# Side-chain changes in a minibinder against a STY1053 family protein

The target was a STY1053 family phage-associated protein from Enterobacterales.

Target sequence: MKYLVSHAAILRFPDNTQVELTPGIHSFPQEVVEHWAFAAHAKPISDDDINAMNQMGDLAQQVKALQTQLAEKDKYIAELKAQLGEKEIVNPEPEKVKAHGKKQQPTNG

Starting binder, 73 residues: SNYRIKKLYGVRFKPDGTFVEVELPYSEKELAKYTLDELADLVPRNYDAYIVEYVDKNGNEVILYGPLPPPPQ

Co-folded model of the target and the binder:
Amino acid sequence: MKYLVSHAAILRFPDNTQVELTPGIHSFPQEVVEHWAFAAHAKPISDDDINAMNQMGDLAQQVKALQTQLAEKDKYIAELKAQLGEKEIVNPEPEKVKAHGKKQQPTNG
Amino acid sequence: SNYRIKKLYGVRFKPDGTFVEVELPYSEKELAKYTLDELADLVPRNYDAYIVEYVDKNGNEVILYGPLPPPPQ
């Protein structure tokens, strides 16, 4: 069983040992969980909550990768737009498709 | 000596499994005469446990929850 510790505390036991509770997710032996002040600083956290936190981390990485991909595509679009500006002086290339007749413009691109 | 004792409480356990703390009437100046290990002896024996609030050598506030020691012989 994992526990989420909300506040730092020290639990002292009759044999003069002590256990420090530090904020975060930890496992504890049953002797610590049974201490009379334990529940004031910690609560159980489920495997489902931990899995959800891990899934959120995976999604955050995916978002970052997609943002990078978007930036690369934006850069490529800007490069293509520059090439089209240069081509206003030169013939269009046939294979790149275009369906282009209509927007003919003249200023193409 | 590496820490500064702020408050000492007696603790009473309740039948429902919760507890209450009662601040004991000691000033910081009075508490400064003792180490952390000595503070439990200041708690009247009609309490079930004790709590100490103190500031450690790094300035962090810490709460310690402890059992009362056995009565002196």
């Amino acid at each position: 069983m994992k526990y989420l510790v909300s506040h730092a505390a020290i639990l002292r036991f009759p044999d003069n040992t002590q256990v420090e509770l530090t904020p975060g997710i930890h496992s504890f032996p049953q002797e610590v969980v049974e201490h009379w002040a334990f529940a004031a600083h910690a609560k159980p956290i489920s495997d489902d909550d931990i899995n959800a936190m891990n899934q959120m981390g995976d999604l955050a990485q995916q978002v970052k990768a997609l943002q990078t991909q978007l930036a690369e595509k934006d850069k490529y679009i800007a490069e293509l737009k520059a090439q089209l500006g240069e081509k206003e002086i030169v013939n269009p290339e046939p294979e790149k498709v275009k369906a282009h007749g209509k927007k003919q413009q003249p200023t193409n691109g | 000596s590496n820490y500064r004792i702020k408050k000492l409480y007696g603790v009473r356990f309740k039948p429902d499994g919760t507890f209450v703390e009662v601040e004991l009437p000691y000033s910081e100046k009075e508490l400064a005469k003792y180490t952390l290990d000595e503070l439990a002896d200041l708690v009247p024996r009609n309490y079930d446990a004790y709590i100490v609030e103190y500031v450690d050598k790094n300035g962090n506030e810490v709460i310690l929850y402890g059992p009362l020691p056995p009565p002196p012989q």

The site combined a target strand, running through I10 and R12, with a loop carrying W36 and a neighbouring helix. The binder's fourth strand paired with that strand through backbone hydrogen bonds, while several binder side chains gathered around W36. All structures and effects below came from a structure prediction model, so real binding may differ.

## L to D at position 64

Changing L to D at position 64 decreased predicted affinity relative to the reference, the best design so far. On the fourth strand, leucine had rested against target I10 and R12. Aspartate still touched I10 and formed a salt bridge with R12, but the charge pair apparently could not replace leucine's nonpolar surface.

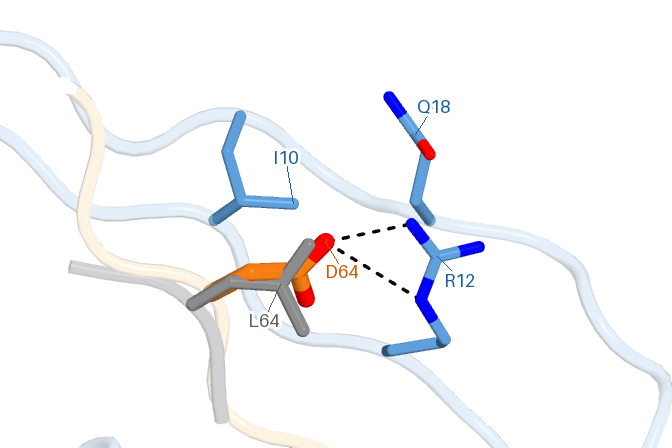
L to D at position 64, with the old side chain gray, the new one orange, and target I10, R12 and Q18 blue. The close-ups each come from a single predicted structure, whose polar contacts are dashed; some don't hold up in repeat predictions, and the text doesn't count them.

## F to L at position 13

With F to L at position 13, computed binding held about level. Leucine met target W36 from the first strand, as phenylalanine had, and binder F19 gained contact with target A40. The reference stayed unchanged.

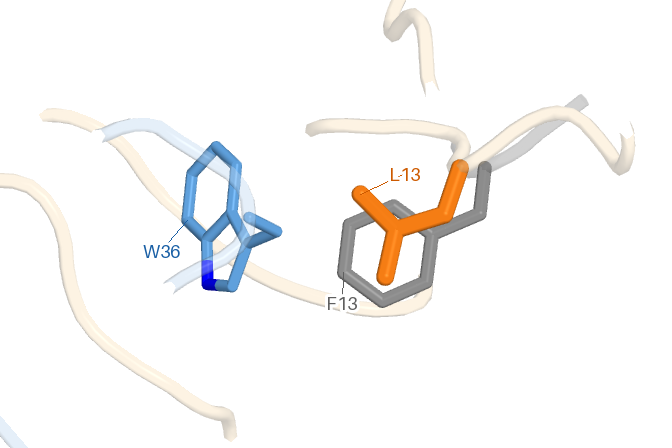
F to L at position 13, beside target W36.

## Y to R at position 50

The change from Y to R at position 50 scored far below the reference. This third-strand tyrosine had only grazed target R12 and W36, and the variant could not be placed reliably on the target. Charge repulsion from R12 or a disturbed binder fold were possible causes.

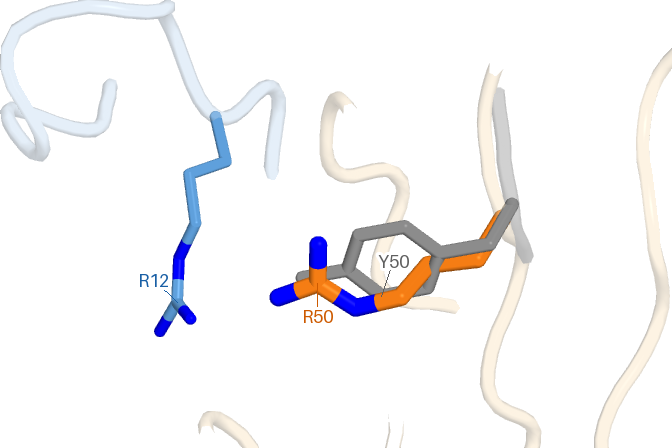
Y to R at position 50, overlaid on the earlier pose near target R12.

## Y to H at position 50

Y to H at position 50 ranked about even with the reference. Histidine kept only the faint contact with target W36, suggesting that another largely neutral ring could stand in for tyrosine.

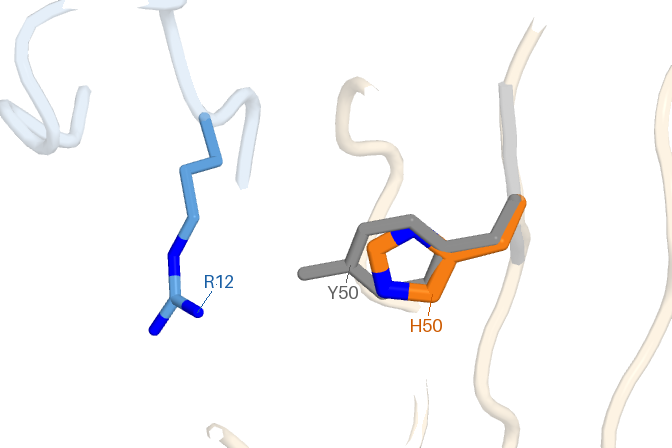
Y to H at position 50, near target R12.

## V to S at position 11

Predicted affinity increased with V to S at position 11, and this design became the reference. Both side chains touched target W36 from the first strand, but binder I51 now reached W36 too, and binder F19 reached target A40. The smaller residue may have let its neighbours settle closer.

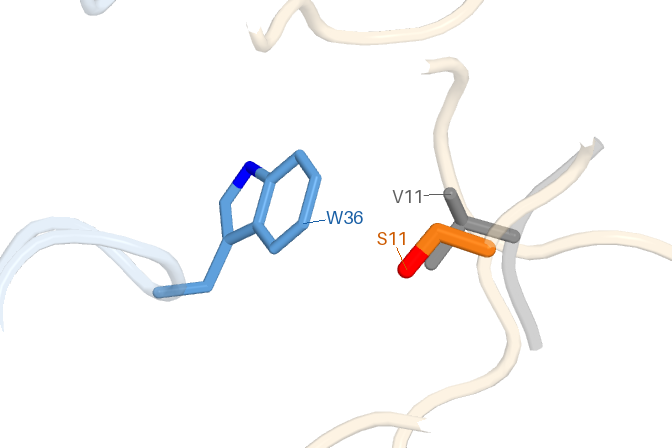
V to S at position 11, beside target W36.

## A to F at position 49

A to F at position 49 ranked lower than the new reference. This third-strand position still met target W36, but binder S11 and F19 lost their contacts with it. The bulky ring probably crowded them out, a cost that new contacts along the fourth strand did not appear to repay.

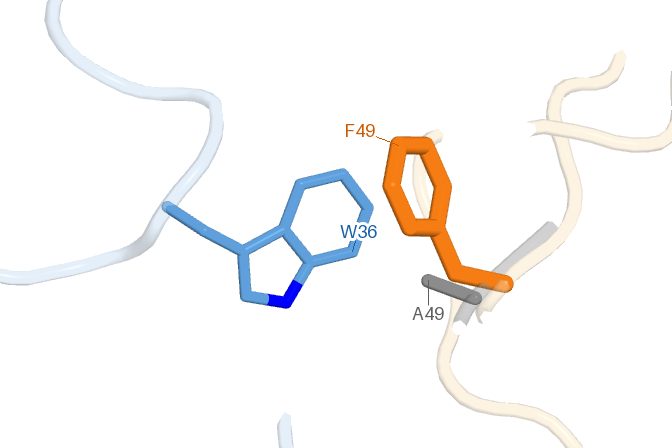
A to F at position 49, beside target W36.

## L to S at position 64

Computed binding went down sharply with L to S at position 64. Serine scarcely reached target I10 and R12, which leucine had covered. The likely cost was lost nonpolar packing across the paired strands.

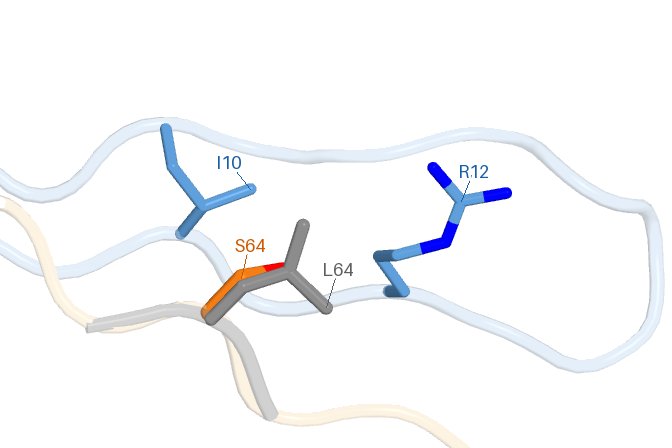
L to S at position 64, with target I10 and R12.

## F to K at position 19

Changing F to K at position 19 greatly decreased predicted affinity. From the second strand, phenylalanine had lain against target W36, A37 and A40, whereas lysine retained only W36. A flexible, charged side chain seemed a poor match for this hydrophobic patch.

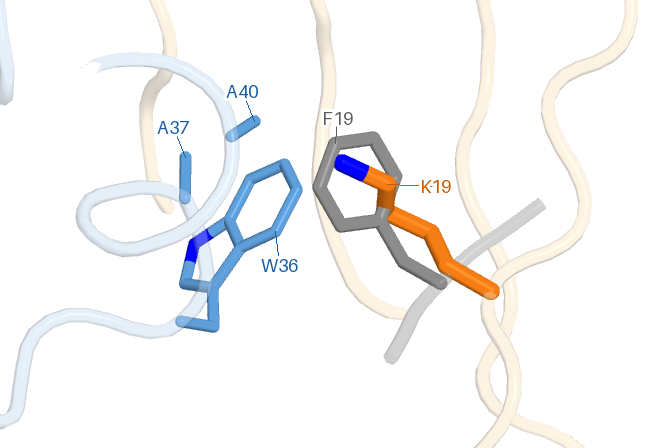
F to K at position 19, with target W36, A37 and A40.

## P to Y at position 67

P to Y at position 67 scored above the reference and was carried forward alongside S11. In the loop after the fourth strand, proline had touched target R12, F13 and P14. Tyrosine gave up R12 but extended to target H35 and W36, hydrogen bonding to the W36 backbone. Binder Y65 and G66 also gained backbone hydrogen bonds to H35 and W36, respectively. Both the longer reach and release from proline's rigidity may have helped.

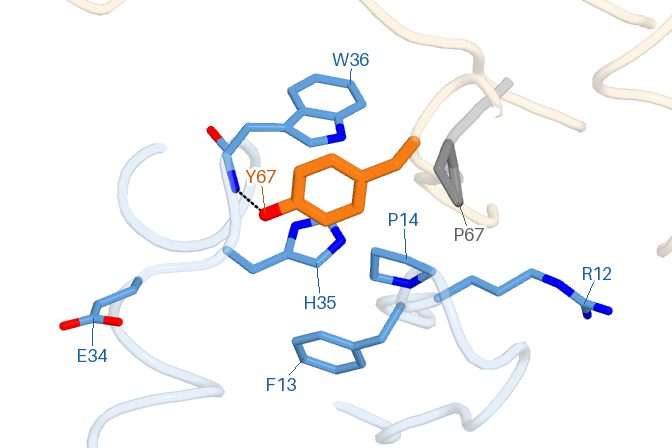
P to Y at position 67, among target R12, F13, P14, E34, H35 and W36.

## D to E at position 37

D to E at position 37 left predicted affinity essentially unchanged. Aspartate, on the binder's second helix, had formed a salt bridge with target R12. Glutamate only brushed target R12 and N16, so the bridge appeared to contribute little.

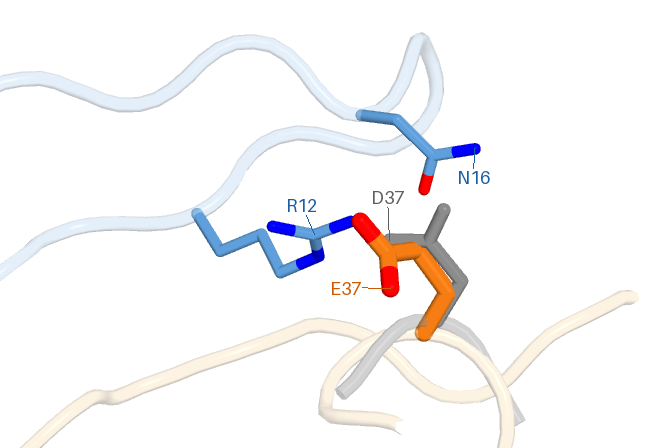
D to E at position 37, near target R12 and N16.

## P to F at position 44

The design with P to F at position 44 ranked far lower. Neither loop residue made a lasting target contact, although binder F19 lost target A40. The contacts did little to explain so large a drop; proline may have supported the binder's shape.

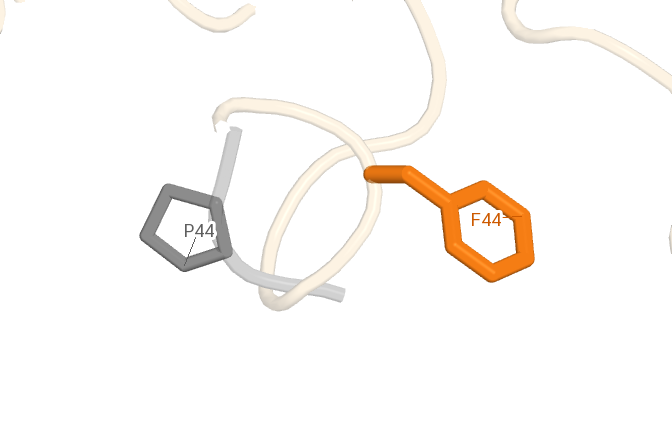
P to F at position 44, with the old binder overlaid on the new pose and no target residue close enough to draw.

## L to W at position 64

Predicted affinity decreased steeply with L to W at position 64. Tryptophan preserved the contacts with target I10 and R12 and added a hydrogen bond to target Q18. However, binder Y65 and Y67 lost their hydrogen bonds to target H35 and W36, suggesting that the large ring shifted the neighbouring interface.

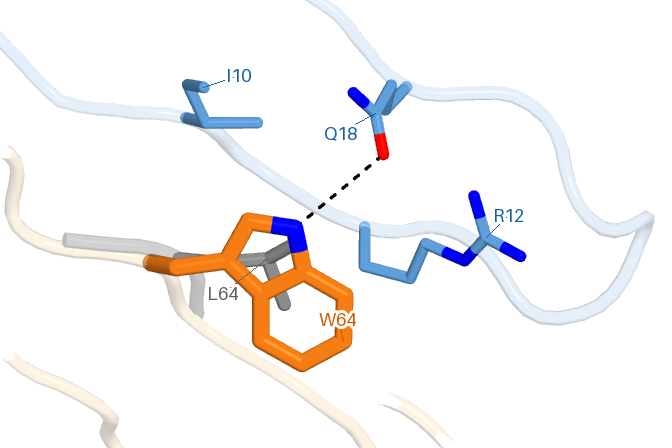
L to W at position 64, with target I10, R12 and Q18.

## I to R at position 51

Computed binding went down after the change from I to R at position 51. Isoleucine had leaned on target W36 from the third strand, while arginine found no stable partner on the target. Binder Y65 also lost its hydrogen bond to target H35. The enclosure around W36 had probably loosened.

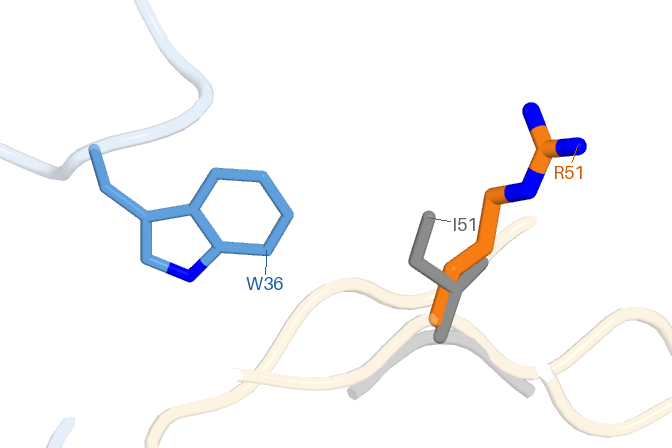
I to R at position 51, near target W36.

## D to N at position 37

D to N at position 37 scored about level with the reference. A neutral hydrogen bond to target R12 replaced the salt bridge, implying that negative charge was dispensable here.

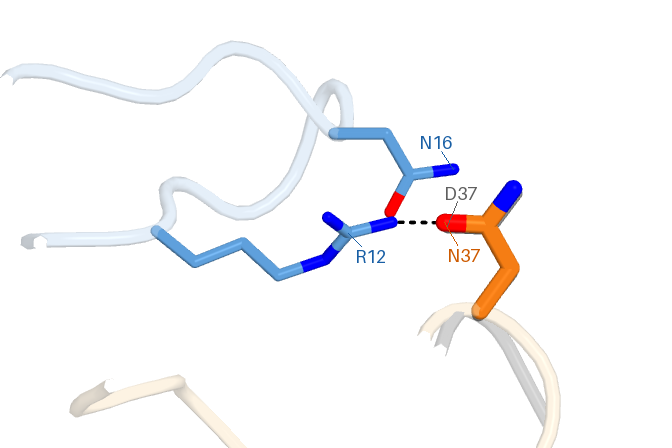
D to N at position 37, near target R12 and N16.

## F to N at position 13

The step from F to N at position 13 made no clear difference to computed binding. Asparagine still touched target W36. Together with the leucine result, this suggested that the position required neither a ring nor a hydrophobic side chain.

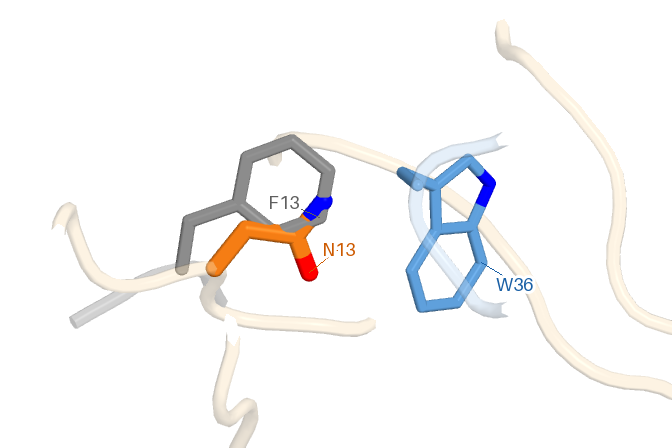
F to N at position 13, beside target W36.

## D to S at position 37

With D to S at position 37, the design ranked about the same. Serine gave up the salt bridge and hardly reached target R12. Competition from water often makes such bridges worth little, which could explain the tolerance here.

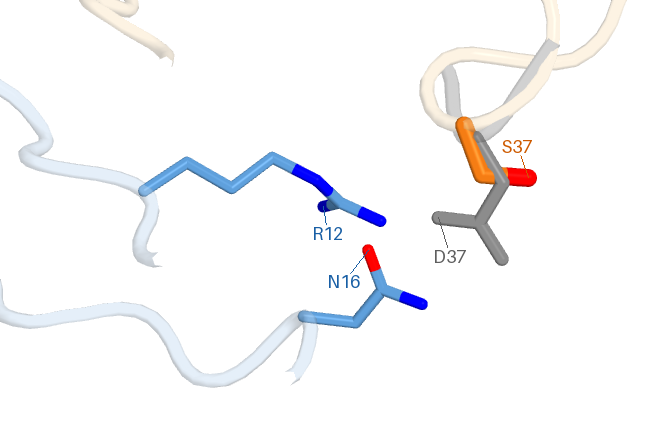
D to S at position 37, near target R12 and N16.

## Y to N at position 67

Y to N at position 67 scored far below the reference. Asparagine touched target P14 and hydrogen bonded to target W36, but lost tyrosine's packing against target F13, H35 and W36. A polar contact apparently could not substitute for the broad ring.

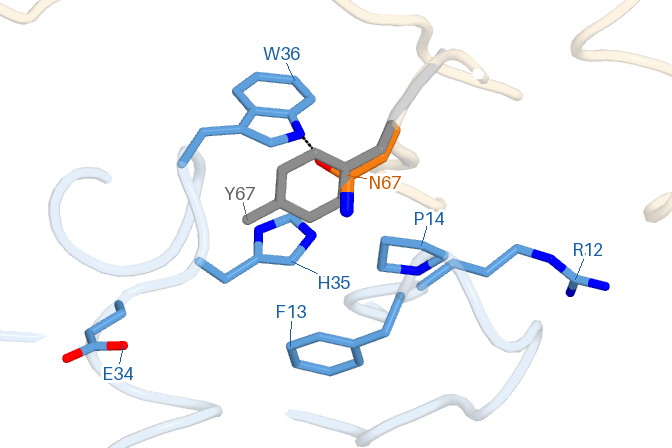
Y to N at position 67, among target R12, F13, P14, E34, H35 and W36.

## The resulting design

The best design carried V to S at position 11 and P to Y at position 67, and ranked far higher than the start, with a confidently predicted interface.

Final sequence: SNYRIKKLYGSRFKPDGTFVEVELPYSEKELAKYTLDELADLVPRNYDAYIVEYVDKNGNEVILYGYLPPPPQ

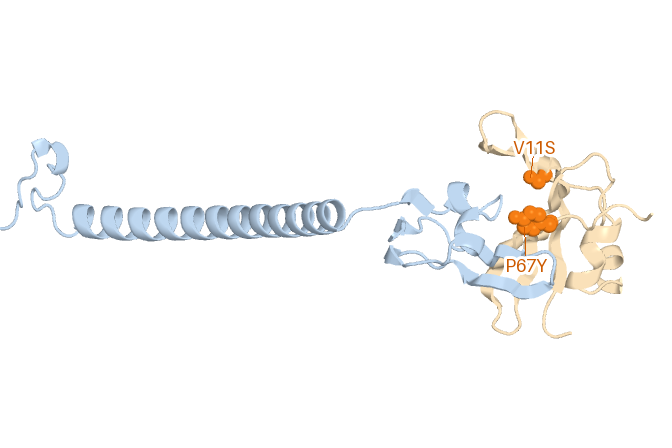
The final complex, with the target pale blue, the binder pale orange and the changed side chains as orange spheres.

## What this target wanted from a binder

The predictions favored a binder strand paired with target I10 and R12, held by the backbones of binder I63 and Y65. Y65 also packed widely, though no step varied it. Between them, position 64 did best with medium-sized, nonpolar leucine, ahead of charged, small or bulky replacements.

Around target W36, the predictions favored a small serine at binder position 11, alanine over phenylalanine at 49, and hydrophobic residues over positive charges at 19 and 51. At 67 they favored tyrosine, spanning target F13, P14, H35 and W36.

Binder positions 13 and 37 tolerated every replacement tried. Arginine at 50 and phenylalanine at 44 were changes to avoid, showing that residues with little or no target contact could still matter greatly to predicted affinity.